Fitting a minibinder to the helicase HrpB

This site on HrpB, an ATP-dependent helicase from Enterobacterales, sets oily leucine, methionine and tryptophan side chains beside acidic aspartate and glutamates. Covering oily groups is generally favorable, but stripping water from a charge is costly unless a polar partner takes its place. A binder has to handle both at once.

The target sequence: MLNWTAEAEQLRLRLLCAAKWLPEYDWPAVDDESLLAALETWLLPHMTGVHSLRGLKSLDIYQALRGLLDWGMQQRLDSELPAHYTVPTGSRIAIRYHEDNPPALAVRMQEMFGEATNPTIAQGRVPLVLELLSPAQRPLQITRDLGAFWKGAYREVQKEMKGRYPKHVWPDDPANTAPTRRTKKYS

The starting design, a helical minibinder of 86 residues: GMQALLREVARFVREARRTGASDAEIDAFAERVARRADEAGEDSREMHLLEVFAEVFPFGSFFRHLKRHLERYRRRWRRRRGESPD

Here is the predicted structure of the unmutated complex.
């Protein structure tokens, strides 16, 4: 089996998204048919000396795919479609890219206090879907409109969180409250 | 070997995309590739590589046809030896 790691698949998905969202740049084509048509360019240079099924399984697909990008295009990809997003608390969280769904960021709700809108990437063209988590990192809410969530559904979530996590701060006006990773004692 | 086979597949995919190859032309090429892998042996590196590729890239006319032909050759080998996993 080819070693198609999660990291390699995310790189491929970032490039597919880049072609959709920033079509003004000359991104390499990385759909399945394009990758097959270009095997000599991206895969075969890494197969020198591969003579066994074990060798084939240990190919570094991530490094092979990177060979489709020159340095300038790598820098552009990282700035416009980053692998991670730094939230207001300083946490670096991996963005999950998808082929047919918007990119998503799974983050604890209290780390997004103080924010009124969803973060964006790709020159402001693409908002990240927020998958808001409890302090124990269990799913609470998915939102494409953080402001509307704070003004509406947050009230019921707030009641639940105050009961289940009484040591944490659950403000009445989260959009105007400093974000935190900590409980009340250290906030 | 494996690299030569992959080059041949890549060339065909490029040409088929350029010319708009018919489904029948794609199927005929897939059968030739499967036959060549079968002639190298049931457990050849060529056979294993093509099966891996057909699973990783399950889309597209070529690999759909390739998978079908590889499975057909696998069934023939099992029947000839009297080995049936059920």
């Amino acid at each position: 089996m080819l070693n198609w790691t999660a990291e390699a698949e995310q790189l491929r998905l970032r490039l597919l998204c880049a072609a959709k969202w920033l079509p003004e740049y000359d991104w390499p084509a990385v759909d399945d048919e394009s990758l097959l048509a270009a095997l000599e360019t991206w895969l075969l240079p890494h197969m020198t000396g591969v003579h066994s099924l074990r060798g084939l399984k240990s190919l570094d697909i991530y490094q092979a795919l990177r060979g489709l990008l020159d340095w300038g295009m790598q820098q552009r990809l990282d700035s416009e479609l980053p692998a991670h997003y730094t939230v207001p608390t300083g946490s670096r969280i991996a963005i999950r890219y998808h082929e047919d769904n918007p990119p998503a960021l799974a983050v604890r709700m209290q780390e997004m206090f103080g924010e009124a809108t969803n973060p964006t990437i790709a020159q402001g063209r693409v908002p990240l879907v927020l998958e808001l988590l409890s302090p124990a990192q269990r799913p609470l809410q998915i939102t494409r409109d953080l402001g509307a969530f704070w003004k509406g559904a947050y009230r019921e979530v707030q009641k639940e969180m105050k009961g289940r996590y009484p040591k944490h701060v659950w403000p009445d006006d989260p959009a105007n409250t400093a974000p935190t990773r900590r409980t009340k004692k250290y906030s | 070997g494996m690299q030569a086979l992959l080059r041949e597949v890549a060339r065909f995919v490029r040409e088929a995309r350029r010319t708009g190859a018919s489904d029948a032309e794609i199927d005929a090429f897939a059968e030739r590739v499967a036959r060549r892998a079968d002639e190298a042996g049931e457990d050849s590196r060529e056979m294993h590589l093509l099966e891996v590729f057909a699973e990783v890239f399950p889309f597209g006319s070529f690999f759909r046809h390739l998978k079908r032909h590889l499975e057909r050759y696998r069934r023939r080998w099992r029947r000839r030896r009297g080995e049936s996993p059920d």

All structures and binding effects here are computed, and none is measured in an experiment. Each design is compared with the reference, the best design so far, beginning with the starting sequence. Mutations always belong to the binder.

1. What does F59R do in the binder's loop before helix 4? Result: predicted affinity rises. The phenylalanine lies against target D32, whereas the arginine makes a backbone hydrogen bond to D32 and a salt bridge with target E99. A polar residue probably suits these acidic surroundings better than an aromatic ring, though contacts also change in binder helices 1 and 3. F59R joins the reference.

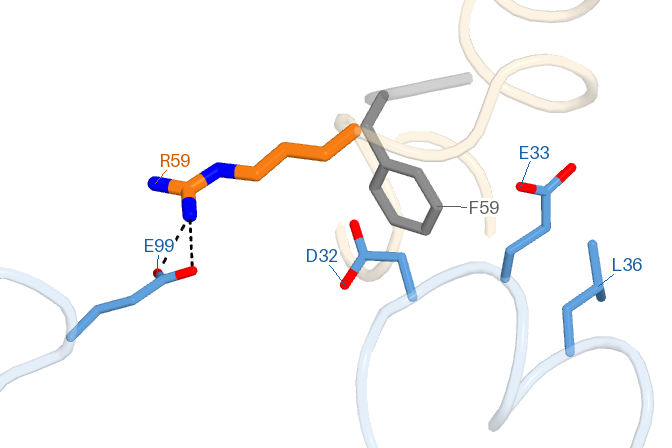
F59R beside target D32, E33, L36 and E99, with the old side chain in gray, the new one in orange and target residues in blue. Here and below, any dashes link polar atoms that lie close in one sampled model; only those that persist from model to model count as bonds in the text.

2. What happens with R59N at the same position? Result: predicted binding is essentially unchanged. Asparagine gives up the salt bridge with target E99, keeps the backbone hydrogen bond to target D32 and adds a second hydrogen bond to that residue. Either the new bond compensates or the salt bridge contributes little. The reference keeps R59.

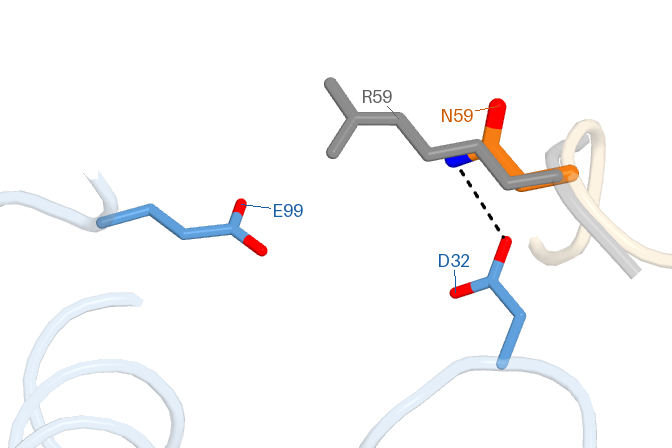
R59N with target D32 and E99.

3. How does A10M, in helix 1, fare? Result: predicted affinity falls sharply. The alanine rests on target L39, and with methionine there the binder has no reliably predicted placement. The likely reason is that the two helices approach too closely to admit a long side chain. A10 stays.

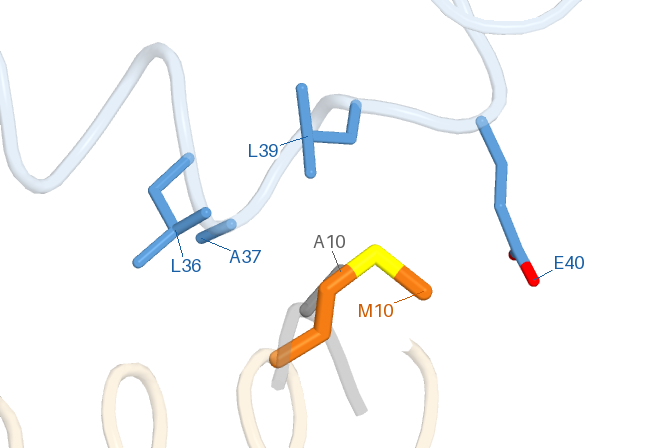
A10M with target L36, A37, L39 and E40.

4. What is the effect of R17A, farther along helix 1? Result: the mutation is predicted to weaken binding. The arginine hydrogen-bonds to target S34, while alanine makes no lasting contact with the target. A methyl group has neither the reach nor the hydrogen bond donors of arginine, which plausibly accounts for the loss. R17 is retained.

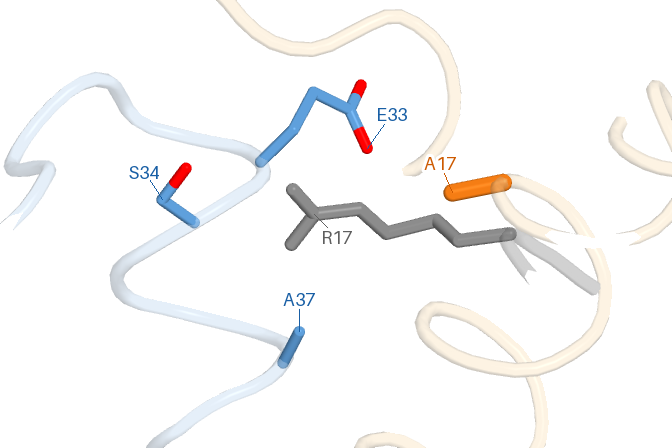
R17A near target E33, S34 and A37.

5. What does F53W do in helix 3? Result: a large predicted loss. The phenylalanine nestles among target L2, L39 and L43, but the tryptophan variant cannot be positioned on the target with confidence. Both residues are aromatic, so the larger indole ring may simply not fit among these leucines. The reference keeps F53.

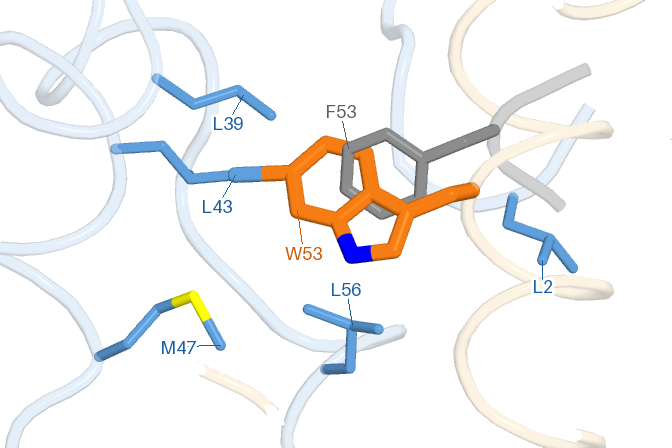
F53W among target L2, L39, L43, M47 and L56.

6. Back in helix 1, how does R17L compare? Result: predicted binding is reduced. Leucine reaches target E33 but cannot replace the hydrogen bond to target S34, and binder R59 also loses its salt bridge. Together with R17A, this suggests that position 17 benefits from a polar group, for which nonpolar contact is a poor substitute. The mutation is set aside.

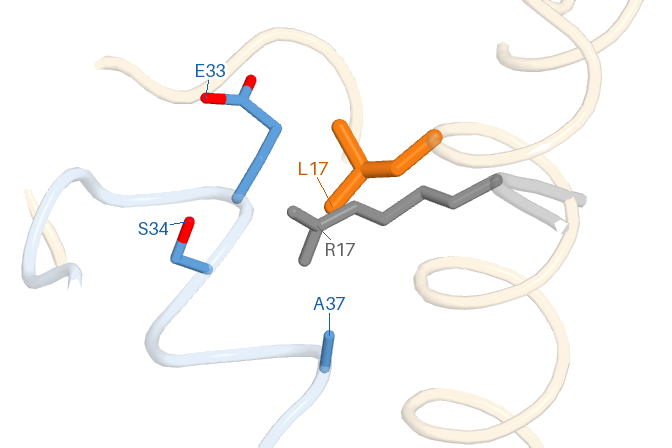
R17L near target E33, S34 and A37.

7. What comes of R14T+R45K, in helices 1 and 3? Result: this design is predicted to bind worse. Binder R14 lies against target A37, hydrogen-bonds to its backbone and forms a salt bridge with target E40; threonine only grazes A37. At position 45, lysine preserves arginine's hydrogen bond to the backbone of target H51. The contacts point toward R14T as the cause, but the pair cannot establish that. Neither mutation is kept.

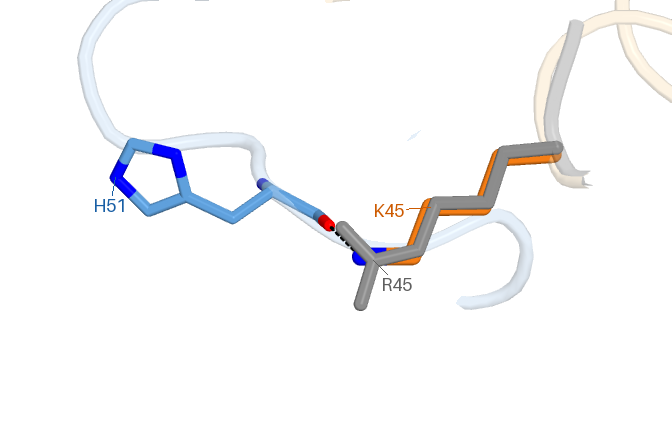
R45K beside target H51.

8. What about R14D alone? Result: predicted affinity drops steeply. In place of the arginine's bonds to target A37 and E40, there is no dependable bound arrangement at all. Aspartate is short, lacks side-chain hydrogen bond donors and would bring a negative charge near E40, so repulsion may compound the missing bonds. R14 stays.

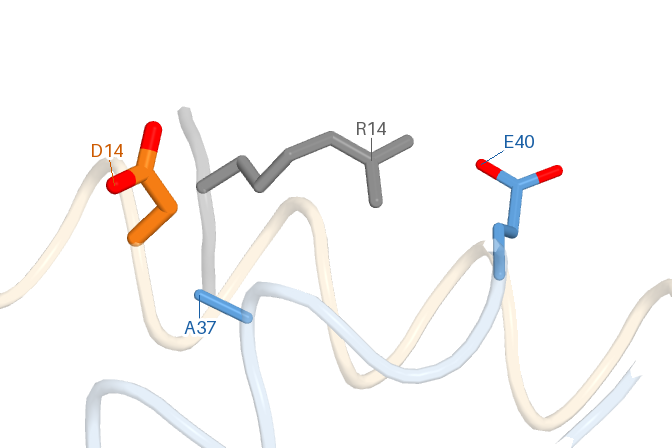
R14D with target A37 and E40.

9. How does the binder respond to R14V+F53V? Result: predicted affinity falls. Binder V14 loses the arginine's hold on target A37 and E40 and only brushes target E33, while V53 no longer reaches the target's leucine cluster. The binder shifts, and its R17 forms a salt bridge with E33. That rearrangement may cushion the loss, but each mutation's share is unknown. The reference stands.

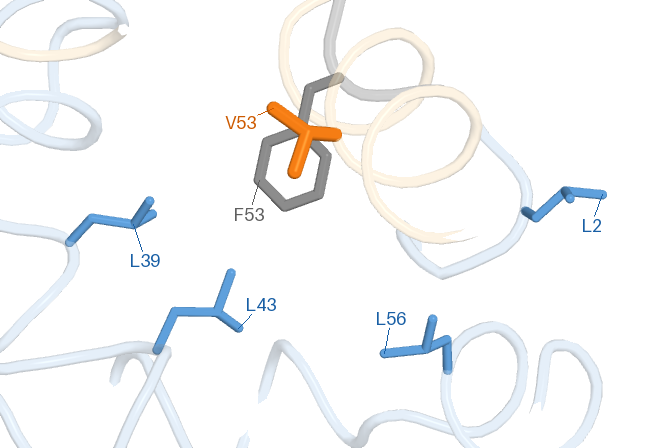
F53V among target L2, L39, L43 and L56.

10. What follows from G60A+F63A, in the loop and helix 4? Result: a large predicted gain. Glycine hardly meets target D32, whereas A60 settles against both D32 and E33. At position 63, alanine gives up the phenylalanine's contact with target L36. Helix 1 gains contacts with target E40, L43 and L44, while binder F53 loses those with target L2 and L43. The added methyl might steady the loop, or removing the ring might let the binder seat differently; neither is tested alone. Both mutations enter the reference.

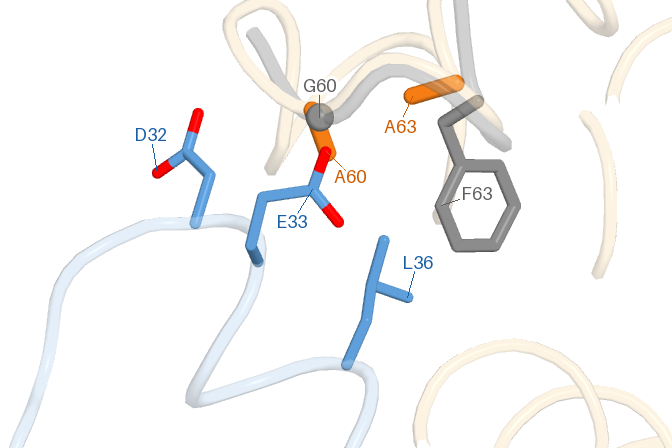
G60A+F63A with target D32, E33 and L36.

11. What does V56S do at the end of helix 3? Result: it is predicted to strengthen binding. Valine leans on target W4, while serine sits against target L2 and hydrogen-bonds to its backbone. Binder F53 also regains its contacts with target L2 and L43. A small hydroxyl side chain seems useful here because even an oily stretch of target has polar backbone groups to satisfy. V56S is carried forward.

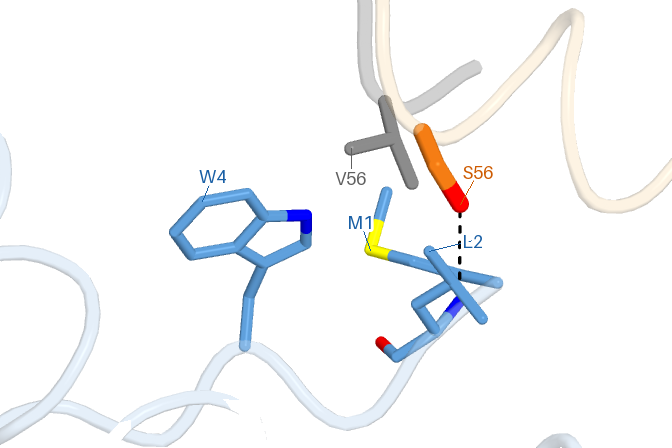
V56S beside target M1, L2 and W4.

12. How does R14V+A60K, in helix 1 and the loop, turn out? Result: predicted binding is greatly reduced. In the reference, R14 bonds to target A37 and E40, and A60 fits against target D32 and E33; the variant yields no trustworthy model of the complex. Losing the arginine, crowding the loop with lysine, or both could be responsible. Neither mutation is adopted.

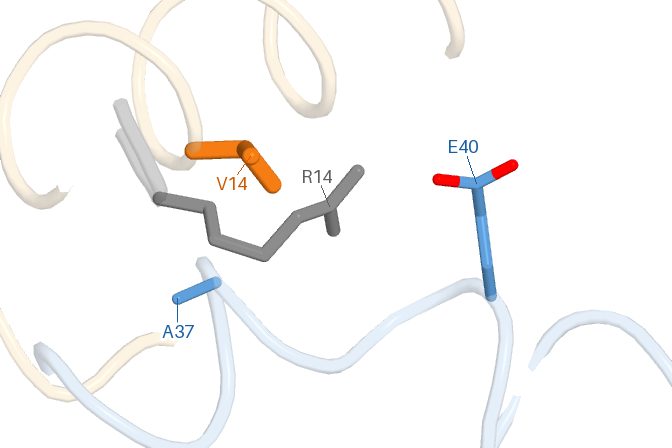
R14V, laid onto the reference's pose, with target A37 and E40.

13. What is the effect of S61A, at the start of helix 4? Result: predicted affinity holds about level. Serine and alanine both make a backbone hydrogen bond to target E33, so the hydroxyl appears dispensable. Binder R11 loses its salt bridge with target E40 without evident cost. The reference keeps S61.

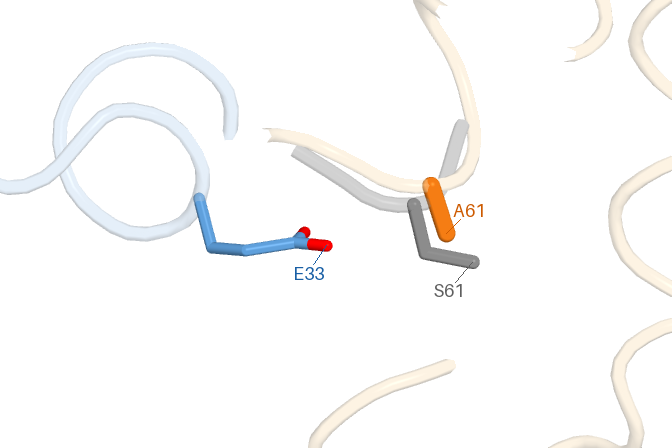
S61A beside target E33.

14. What happens when R59E reverses a charge in the loop? Result: there is no clear predicted change. Glutamate loses the salt bridge with target E99 but still lies against target D32 and keeps the backbone hydrogen bond. Binder E55 and F57 gain contacts with target M1 and L39, respectively. Since arginine, asparagine and glutamate fare alike, their shared backbone bond and polarity probably matter more than charge. R59 remains.

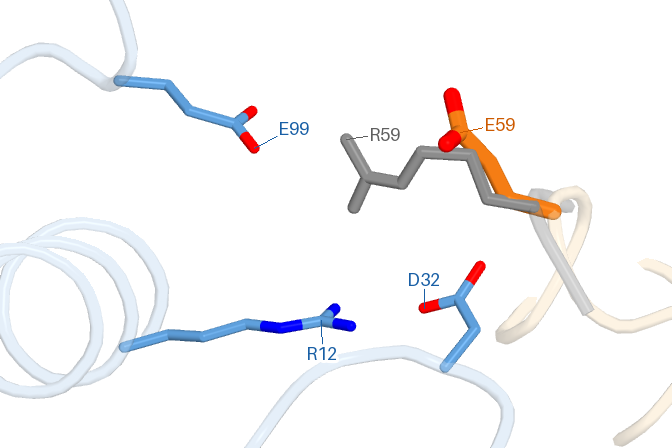
R59E with target R12, D32 and E99.

15. How does Q3A+S56T, in helices 1 and 3, compare? Result: predicted binding is about the same. Alanine loses the glutamine's packing and hydrogen bond at target M47 and only skims target L44, although neighboring binder M2 picks up contact with M47. Threonine keeps serine's hydrogen bond to the backbone of target L2 and also touches target W4. The mutations may each be neutral or may offset one another. Neither is carried forward.

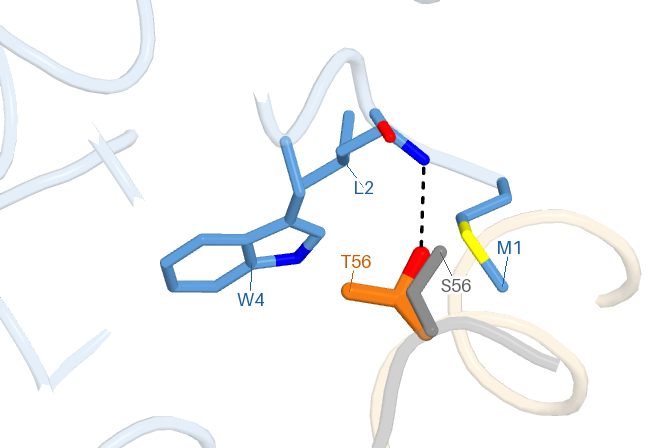
S56T beside target M1, L2 and W4.

16. What does A10R do in the middle of helix 1? Result: the design is predicted to bind far worse. Arginine keeps the alanine's contact with target L39, reaches target A37 and forms a salt bridge with target E40. However, binder L6 loses contact with L39, and binder R7 and R11 stop packing against E40. As with methionine, bulk here probably disturbs the seating of the helix, which a new salt bridge does not repay. A10 stays.

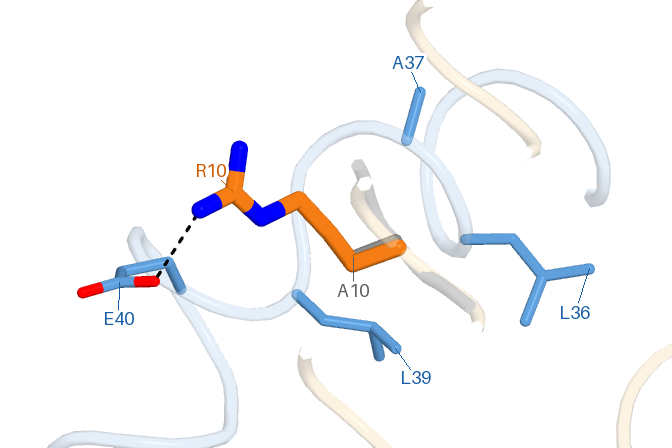
A10R with target L36, A37, L39 and E40.

17. What comes of R45P+V52A, both in helix 3? Result: predicted binding is improved. Proline loses the arginine's hydrogen bond to the backbone of target H51 and scarcely contacts that residue, while A52 rests on target M1 and L2 as valine does. In helix 1, binder M2, Q3 and L6 gain contacts with target L56, L44 and E40, respectively, though other contacts are lost. These changes do not clearly explain the gain or assign it to either mutation. Both join the reference.

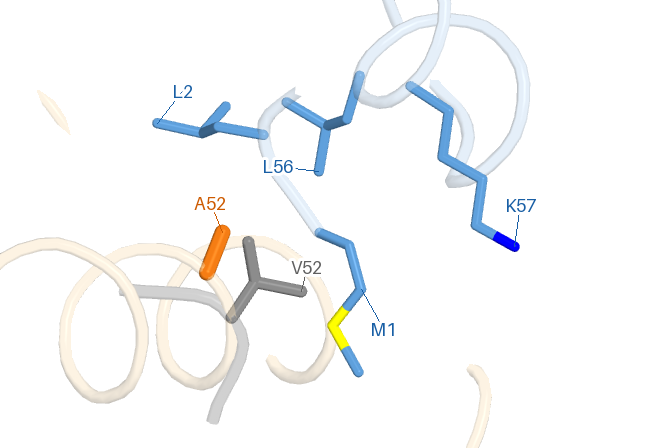
V52A with target M1, L2, L56 and K57.

Design 17 is the best overall. It carries R45P+V52A+V56S+F59R+G60A+F63A, has a confidently modelled interface and is predicted to bind far better than the start.

Its sequence: GMQALLREVARFVREARRTGASDAEIDAFAERVARRADEAGEDSPEMHLLEAFAESFPRASFARHLKRHLERYRRRWRRRRGESPD

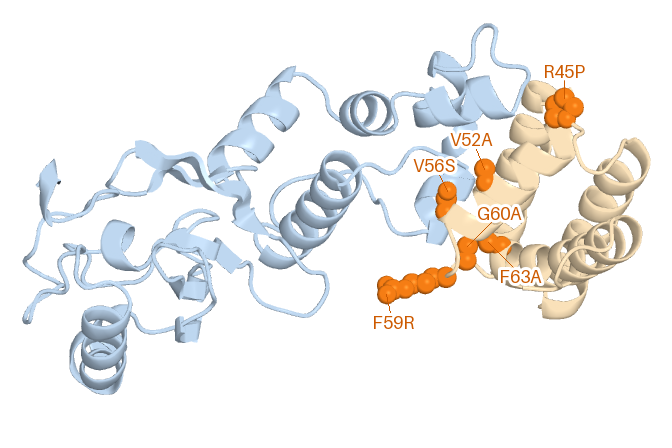
The final complex, with the target in pale blue, the binder in pale orange and the side chains that differ from the start as orange spheres.

What does this target want from a binder? Along helix 1, the predictions favor a small residue at position 10, close against target L39 and E40, and long hydrogen bond donors at 14 and 17. Binder R14 engages target A37 and E40, and every design that replaces it has lower predicted affinity. R17, which bonds to the backbone of target E33 in the final model, is preferred over alanine or leucine. Binder M2, L6 and V13 cover nonpolar surface, although no mutation tests them.

In helix 3, the predictions favor phenylalanine at 53, against the target's leucines, and a small hydroxyl side chain at 56, which in the final model hydrogen-bonds to target W4. Near target D32 and E33, they favor a polar residue at binder position 59 that keeps the backbone hydrogen bond, whatever its charge. Binder A60 with A63, and P45 with A52, are supported only as pairs. The changes to avoid, on these predictions, are bulk at 10, an acidic or short side chain at 14, a nonpolar one at 17 and tryptophan at 53.